Client: What surface does the binder cover on this target, a lipocalin-like domain-containing protein from Mucilaginibacter?

The target sequence: MIKNLRYLFIILLAVSAFSCKKEEKNTTTLKEELADKWYYDSISQKDYDQNGKLIKTTSLPVLVNVNYIDFKGDGTYTAVVRQEVEPKKFENVTSTGTYKVTSLTKFTVTQQGVTAECNLRNLNASQLRFTQDIDTRVAGQPYSVIEHALHR

The starting binder, a 79-residue minibinder: MKGVEILKVIDVNENYKIYILRKDGERFIRIVLKTSDGKKYRGDYPAEEILELVERSKDPLKLLFFLMMYFGSPSEEIE

The predicted pose of the binder on its target:
């Protein structure tokens, strides 16, 4: 009687069950992960040609570890941008609005009557990366996006 | 305004205008918000590193949204 084959089969089933368990993400889970205070690492402009080839990346100034977006669990957000408005004179500018996760790759932000769609590129325990279109995209035409990279 | 040259005006909607201005040889961006109660707010922003984007943008609302996220909302009340 082959007892080792029976134990091997049980082990294979157990490993398969653990290996087959994968975390299904949905919009509620994404909102829960997004809902946090995120500090900026970078903001960049990325320009693409009419064929979708990246042709230019331009870093935009941002105060790393100072500028932040706080996406709150109630669907509101607060963003703080600290700026040097004159030499050696800094001011914090606070903005508020609402957000909504609309798909596994998209969320919207509404601020003072203006709504924009953002494309979620990465969201995990420590990193948030999203883009926003600068223009309405037209197939076969050049376009630009702004890429936001943040951490928590 | 004395010494302020208007280089471009972008009419976004009934509530928002975006200006590219020059003062003392330096270009900057002004966003003017007119709220529904008639109050006006202004934000003036150093913009040299994004002026190329602003000047060639074809979608005023998407441009405005980016600028408001990047600079914050206009906060200086004006008459």
């Amino acid at each position: 009687m082959i007892k080792n084959l029976r134990y091997l089969f049980i082990i294979l089933l157990a490993v398969s069950a653990f290996s087959c368990k994968k975390e299904e993400k949905n919009t509620t889970t994404l909102k829960e992960e997004l809902a946090d205070k995120w500090y900026y690492d970078s903001i960049s402009q990325k320009d693409y040609d009419q064929n979708g080839k990246l042709i230019k990346t331009t870093s935009l100034p941002v105060l790393v570890n100072v500028n932040y977006i706080d996406f709150k669990g109630d669907g509101t957000y607060t963003a703080v941008v600290r700026q040097e408005v004159e030499p050696k004179k800094f001011e914090n500018v606070t903005s508020t609005g609402t957000y909504k996760v609309t798909s596994l790759t998209k969320f919207t932000v509404t601020q003072q009557g203006v709504t924009a769609e953002c494309n979620l590129r990465n969201l995990n325990a420590s990193q948030l990366r999203f883009t926003q279109d600068i223009d309405t995209r037209v197939a076969g035409q050049p376009y630009s996006v702004i890429e936001h990279a943040l951490h928590r | 305004m004395k010494g302020v040259e208007i280089l471009k005006v972008i009419d976004v909607n009934e509530n928002y205008k975006i200006y590219i201005l020059r003062k003392d040889g330096e270009r900057f961006i002004r966003i003017v918000l007119k709220t529904s109660d008639g109050k006006k707010y202004r934000g003036d922003y150093p913009a040299e590193e994004i002026l190329e984007l602003v000047e060639r943008s074809k979608d005023p609302l998407k441009l405005l949204f980016f600028l408001m996220m990047y600079f914050g909302s206009p906060s200086e009340e004006i008459e």

Consultant: It covers a stretch of β-strands and adjoining loops, with mixed hydrophobic and polar side chains, mainly using its two helices and the loop between them. All structures and outcomes here are predictions, with no measurements behind them. Each trial is compared with the parent sequence, the best design so far.

Client: What verdict would you give a binder with leucine in place of Lys62, isoleucine in place of Leu63, arginine in place of Phe65 and histidine in place of Phe66?

Consultant: Very unfavourable; predicted binding falls sharply, and no reliable complex emerges. In the parent, Lys62 lies against target residues Asp133 to Asp135, and Leu63 grazes target Ile134. Phe65 covers the target's Val109, Val114, Ala116 and Gln132, and Phe66 its Leu60, Gln132 and Ile146. Losing both rings may remove too much packing, but no single mutation can be blamed.

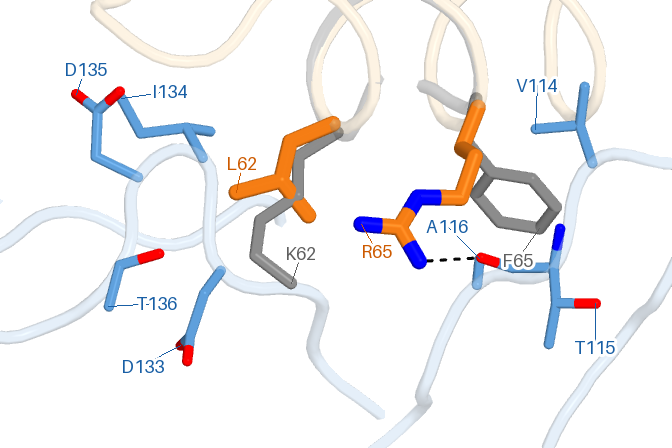
Arginine in place of Phe65 and leucine in place of Lys62 near target Val114, Ala116 and Ile134, with old side chains gray, new ones orange and target residues blue. Only one of the repeated predictions is pictured each time, with dashes for its possible hydrogen bonds; the text goes by what most predictions agree on, which may be fewer bonds.

Client: Should I expect methionine in place of both Leu33 and Leu53, glutamate in place of Asp59 and leucine in place of Phe71 to leave binding intact, or change it?

Consultant: Expect a change for the worse. Met53 keeps target Ile134 but loses Gln45, and Glu59 lacks the backbone hydrogen bond that Asp59 makes to target Asp135. Binder Ser57 also loses its bond to Asp135, while positions 33 and 71 keep their contacts. A looser hold on that target loop may outweigh some new packing elsewhere.

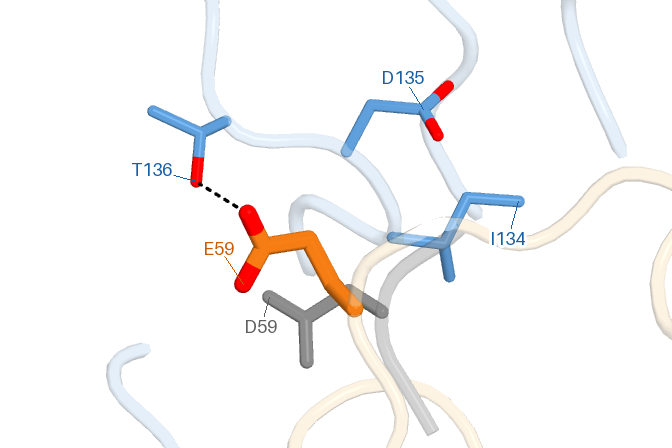
Glutamate in place of Asp59, beside target Ile134, Asp135 and Thr136.

Client: Does tryptophan in place of Tyr70 weaken or strengthen the association?

Consultant: It weakens the modelled association greatly. Tyr70 rests on the target's Ile43, Leu60 and Pro61 and hydrogen-bonds to the Pro61 backbone. Tryptophan keeps Ile43 and reaches Val81 but loses the rest. Binder Asp59 and Ser73 lose backbone bonds too, suggesting that the bulkier ring unsettles the wider interface.

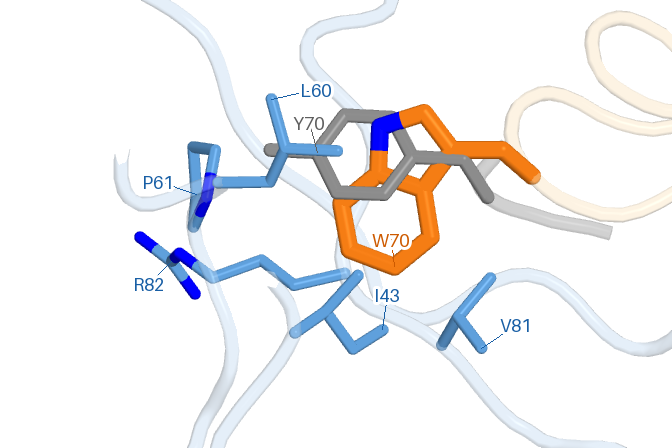
Tryptophan in place of Tyr70, among target Ile43, Leu60, Pro61 and Val81.

Client: Does arginine in place of Lys17 favour binding or disfavour it?

Consultant: Neither, the predictions suggest. Both side chains are positive, and neither makes lasting contact with the target from this binder strand. The starting design remains the parent.

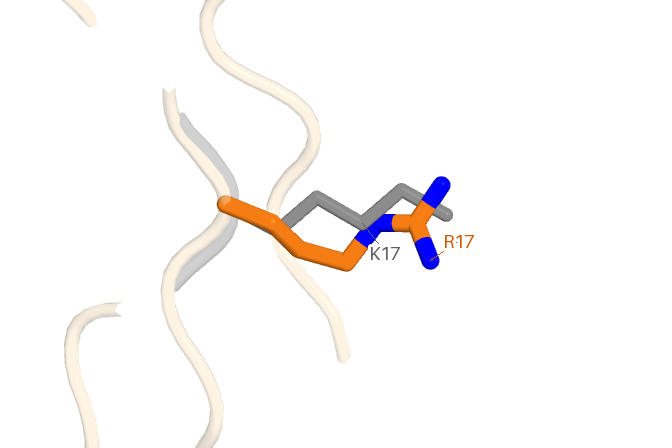
Arginine in place of Lys17, with no target residue near enough to draw.

Client: Does phenylalanine in place of Ser57 give better affinity than the parent sequence has?

Consultant: Yes, better predicted affinity. Serine, in the loop between the binder's helices, hydrogen-bonds to target Asp135. Phenylalanine instead settles against target Ile134 and Ile146, and binder Leu53 gains target Leu60, though Ile50 loses it. Covering those hydrophobic isoleucines seems worth more than the polar bond. This becomes the parent sequence.

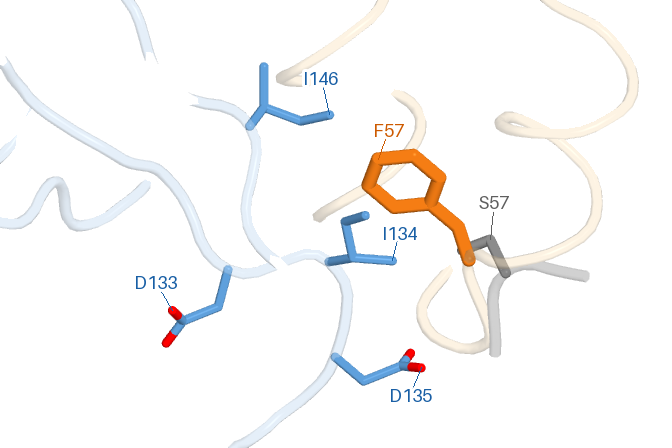
Phenylalanine in place of Ser57, near target Ile134, Asp135 and Ile146.

Client: Phenylalanine in place of Leu53 would impair recognition of the target. True?

Consultant: Not true; predicted recognition stays steady. Leu53, on the first helix, meets the target's Gln45, Leu60 and Ile146. The ring keeps Gln45 and Leu60 and exchanges Ile146 for Thr58, apparently an even trade. Leucine stays.

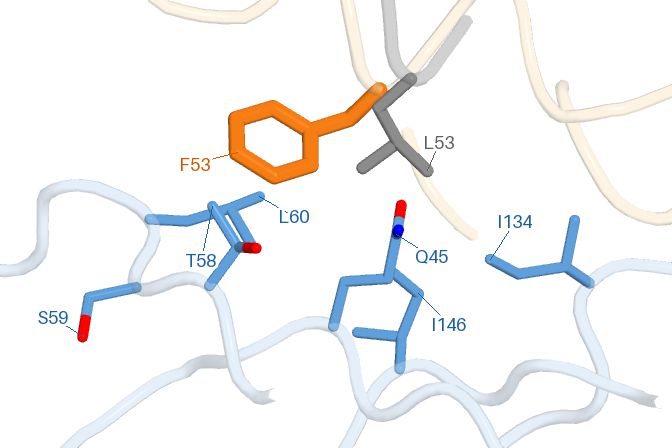
Phenylalanine in place of Leu53, near target Gln45, Thr58, Leu60 and Ile146.

Client: What verdict would you give valine in place of Gly43?

Consultant: Unfavourable; predicted binding goes down. Neither residue keeps any contact with the target from this binder strand, so the contacts don't explain the loss.

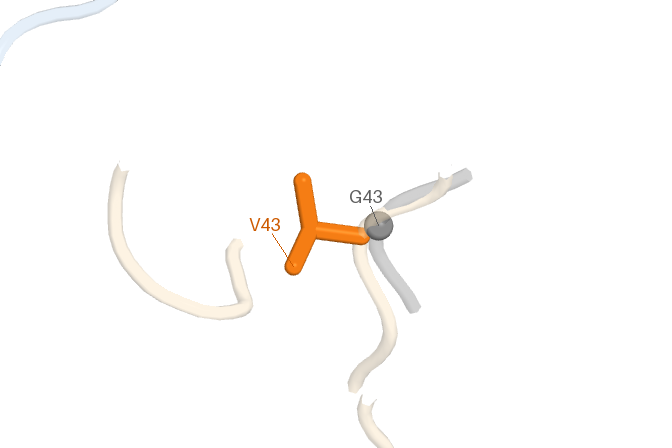
Valine in place of Gly43, with no target residue within drawing range.

Client: Would methionine in place of Phe57 leave binding intact, or change it?

Consultant: It is predicted to change it for the worse. Methionine holds target Ile134 but lets go of Ile146, and binder Leu53 and Lys58 lose packing on target Gln45 and Asp135, respectively. A flexible chain probably fills this spot less well than a broad, rigid ring.

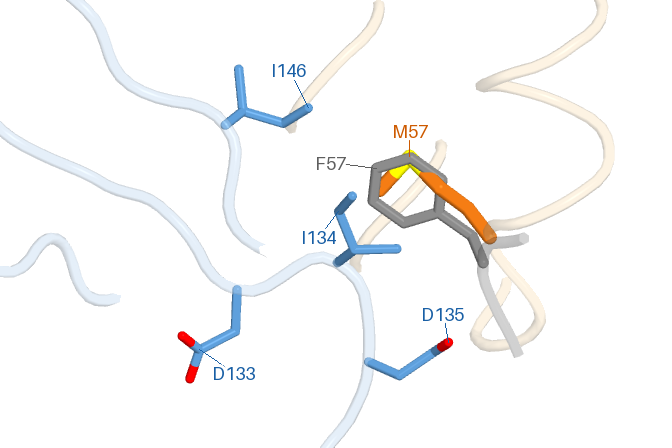
Methionine in place of Phe57, near target Ile134 and Ile146.

Client: Does tyrosine in place of Leu53 weaken or strengthen the association?

Consultant: It weakens the predicted association. Tyrosine trades target Ile146 for Thr58 and keeps Gln45 and Leu60, just as phenylalanine does, so the contacts don't distinguish the rings. The hydroxyl may be costly to bury without a hydrogen-bond partner.

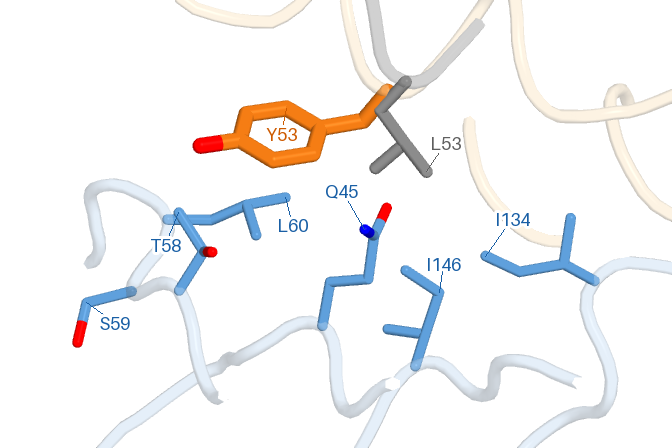
Tyrosine in place of Leu53, near target Gln45, Thr58, Leu60 and Ile146.

Client: Take proline in place of Leu53, leucine in place of both Phe57 and Phe71, and tryptophan in place of Phe66. Does that favour binding or disfavour it?

Consultant: It strongly disfavours predicted binding, leaving no dependable placement for the binder. The parent's Leu53, Phe57 and Phe66 all converge on target Ile146, while Phe71 bonds through its backbone to target Gln83. Reshaping that hydrophobic cluster could be responsible, as could proline's tendency to break helices.

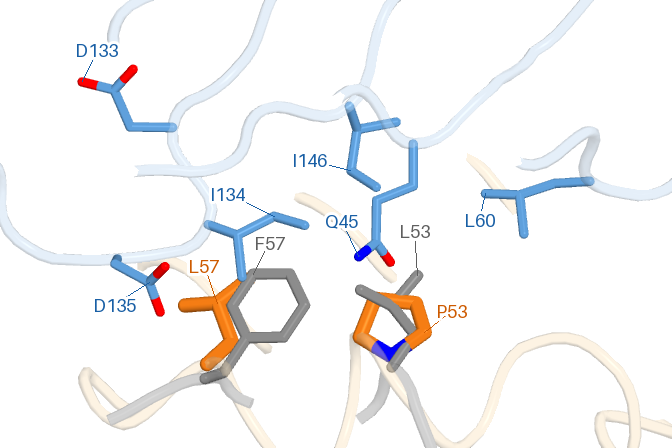
Proline in place of Leu53 and leucine in place of Phe57, near target Leu60, Ile134 and Ile146.

Client: Do tyrosine in place of both Glu49 and Phe57, histidine in place of Phe66 and aspartate in place of Met68 give better affinity than the parent has?

Consultant: No, far poorer predicted affinity, and the complex cannot be modelled with confidence. In the parent, Glu49 touches target Pro61, Met68 touches target Gln111, and the phenylalanines cover the target's Leu60, Ile134 and Ile146. Adding polarity against those hydrophobic residues is a plausible cause, though no mutation is isolated.

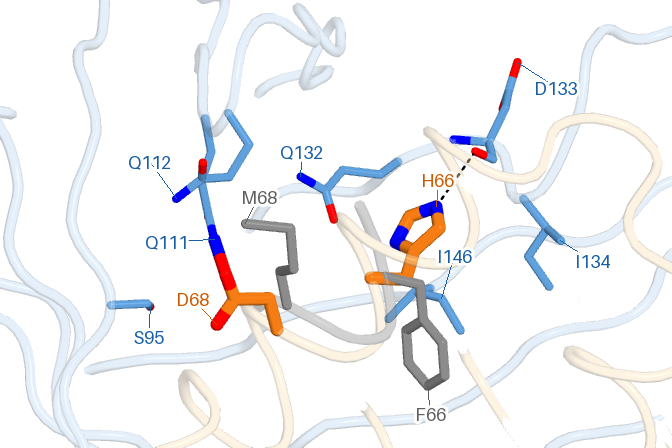
Histidine in place of Phe66 and aspartate in place of Met68, near target Gln111, Gln132 and Ile146.

Client: Lysine in place of Arg56 would impair recognition. True?

Consultant: Not true; recognition is computed to hold steady. Arginine forms a salt bridge with target Asp47 and a hydrogen bond with Ser144. Lysine keeps the bridge and leans on target Gln45, so the Ser144 bond looks dispensable. Arginine stays.

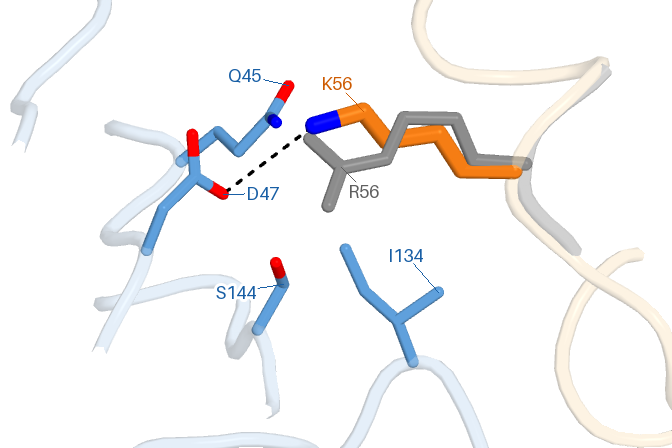
Lysine in place of Arg56, near target Gln45, Asp47 and Ser144.

Client: What is your verdict on proline in place of Ser36, valine in place of Gly43, phenylalanine in place of Asp44 and glutamate in place of Phe65?

Consultant: Favourable; predicted binding goes up. Pro36 and Val43 make no lasting target contact, and Phe44 only brushes target Gln83. Glu65 lies on target Thr115 and Ala116, giving up the ring's contacts with Val109, Val114, Cys118 and Gln132. Binder Tyr45 gains packing on target Glu84, and binder Leu33 on target Gln112, although binder Glu26 now nears the like-charged Glu84.

The binder may seat itself differently, but no mutation can take the credit, and Val43 alone is unfavourable in the earlier parent. All four carry forward into the new parent sequence.

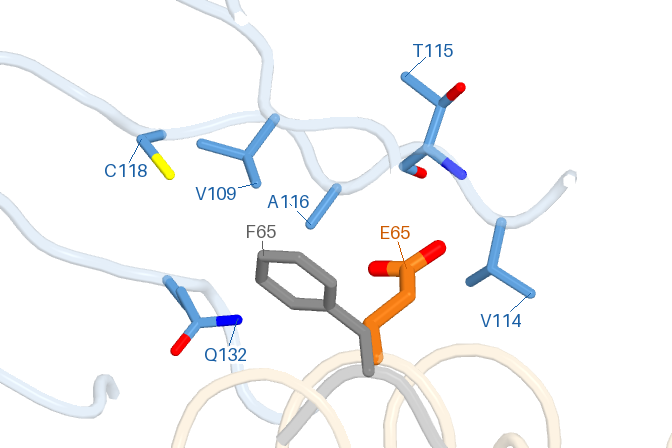
Glutamate in place of Phe65, near target Val114, Thr115 and Ala116.

Client: In this parent, should I expect lysine in place of Arg56 to leave binding intact, or change it?

Consultant: Expect it to stay intact. Here lysine only skims target Asp47 and its neighbours, losing both the salt bridge and the Ser144 bond, while binder Tyr45 gains a backbone bond with target Glu84. Either that compensates or the bridge matters little. Arginine is retained.

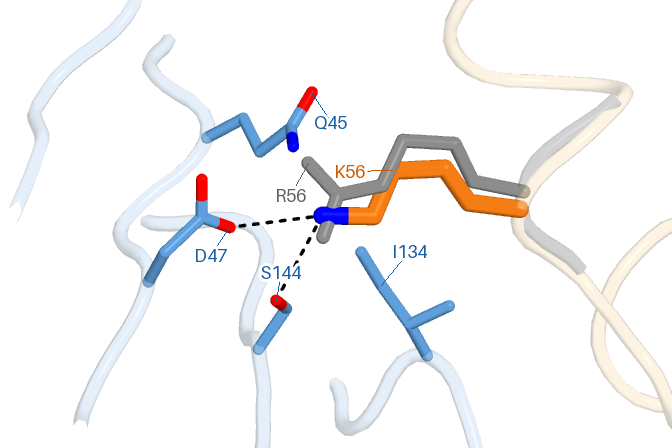
Lysine in place of Arg56, beside target Gln45, Asp47, Ile134 and Ser144.

Client: Does histidine in place of Glu26 weaken or strengthen the association?

Consultant: It does neither in the predictions. Histidine removes the negative charge near target Glu84 and rests on target Pro87. The repulsion is probably mild, perhaps screened by water, and the parent keeps Glu26.

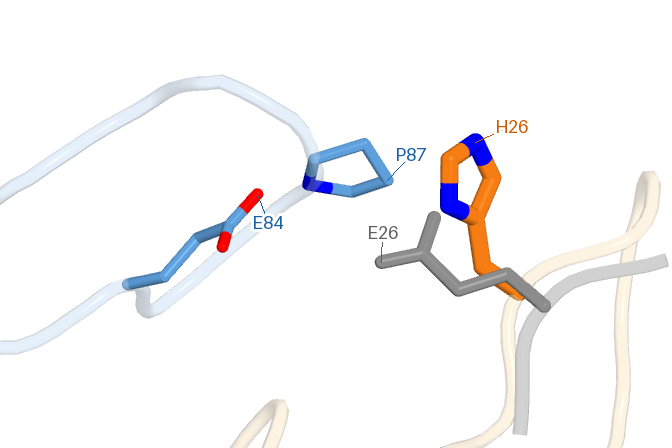
Histidine in place of Glu26, near target Glu84 and Pro87.

Client: Do glutamate in place of Tyr45, isoleucine in place of Leu53 and aspartate in place of both Glu49 and Glu65 favour binding or disfavour it?

Consultant: They disfavour predicted binding. Tyr45 lies along target residues Glu84 to Pro87, whereas glutamate makes no lasting contact, perhaps repelled by that acidic stretch. Ile53 loses target Ile146, Asp65 loses target Thr115, and Asp49 only grazes target Pro61. Binder Met69 also slips off target Val109 and Cys118. Any of these losses could contribute.

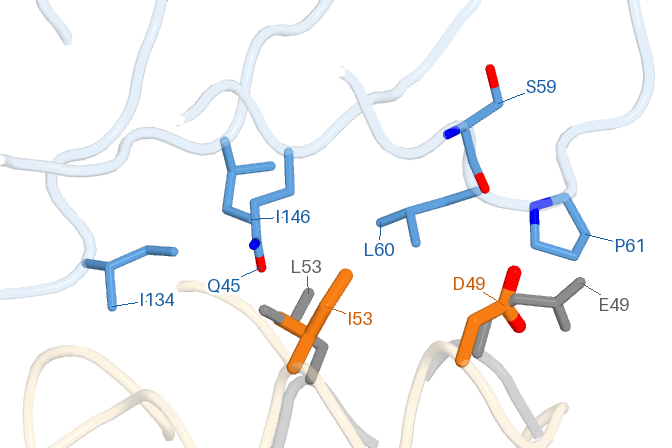
Isoleucine in place of Leu53 and aspartate in place of Glu49, near target Gln45, Leu60, Pro61 and Ile146.

Client: Does phenylalanine in place of Tyr70 give better affinity than the parent has?

Consultant: No, about equal predicted affinity. Phenylalanine loses the hydrogen bond to the target's Pro61 backbone, but keeps Ile43 and adds Tyr40, Val62 and Val81. Given the tryptophan result, ring size seems more important than the hydroxyl. Tyrosine stays.

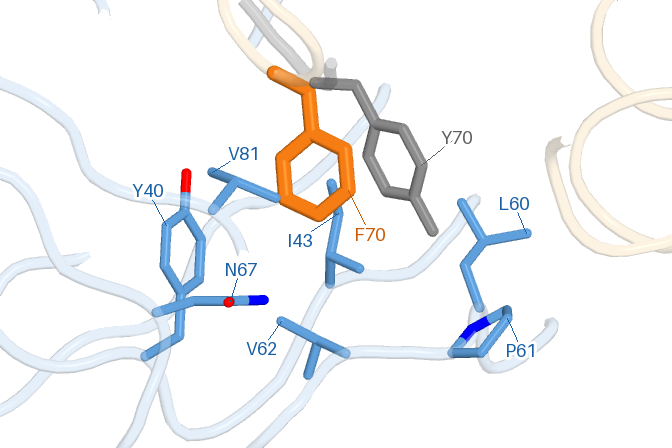
Phenylalanine in place of Tyr70, among target Tyr40, Ile43, Pro61, Val62 and Val81.

Client: Methionine in place of both Tyr45 and Leu53, aspartate in place of Lys62 and alanine in place of Pro74 would impair recognition. True?

Consultant: True; predicted recognition is severely impaired, with no trustworthy binding arrangement. Besides altering the Tyr45 and Leu53 packing, this replaces Pro74, whose backbone bonds to target Gln112, and Lys62, which lies on target Ile134. Aspartate there might be repelled by the flanking Asp133 and Asp135, but the causes cannot be separated.

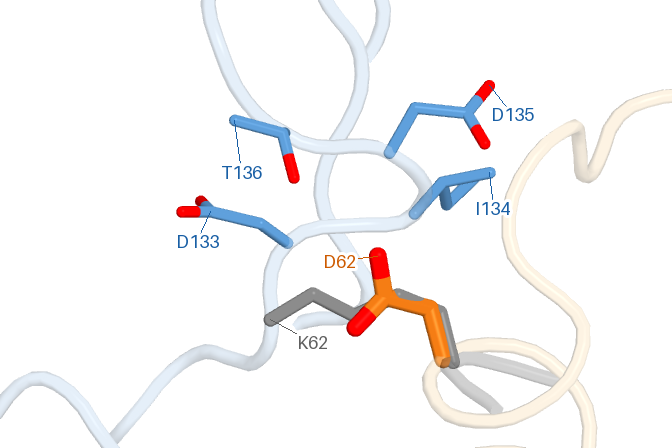
Aspartate in place of Lys62, laid onto the parent's pose near target Asp133, Ile134 and Asp135.

Client: Which design is best overall?

Consultant: The one carrying Pro36, Val43, Phe44, Phe57 and Glu65. It is predicted to bind far better than the start, with a confidently modelled interface.

Its sequence: MKGVEILKVIDVNENYKIYILRKDGERFIRIVLKTPDGKKYRVFYPAEEILELVERFKDPLKLLEFLMMYFGSPSEEIE

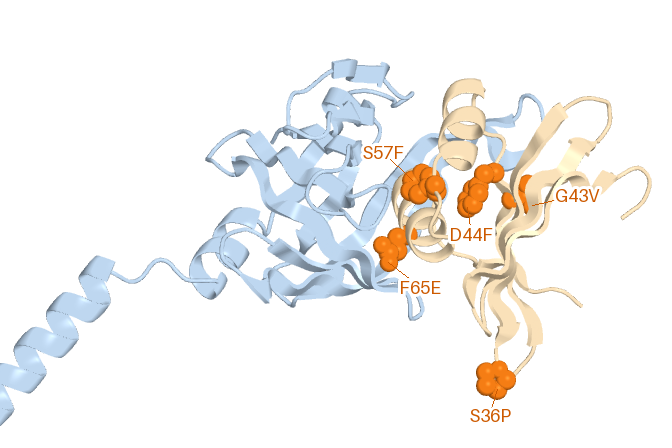
The whole final complex, with the target pale blue, the binder pale orange and side chains that differ from the start as orange spheres.

Client: What does this target want from a binder?

Consultant: The predictions favour hydrophobic cover for the target's Leu60, Ile134 and Ile146. On the binder, that means phenylalanine at 57, leucine or phenylalanine at 53, and probably Phe66, which is only ever replaced alongside other mutations. Binder position 70 suits tyrosine or phenylalanine against target Ile43.

The best model also lays binder Met69 across the target's Val109, Cys118, Phe130, Gln132 and His148, and binder Tyr45 along target Glu84 to Pro87. Backbone bonds run from binder Lys58 and Asp59 to target Asp135, and from binder Phe71, Ser73 and Pro74 to target Gln83, Ser95 and Gln112, respectively. Their individual worth is untested. Binder position 56 accepts arginine or lysine, and 65 accepts glutamate, at least with its companion mutations.

The predictions argue against tryptophan at binder position 70, tyrosine at 53, serine or methionine at 57, and valine at 43 on its own. They also discourage changing several residues of the hydrophobic cluster at once.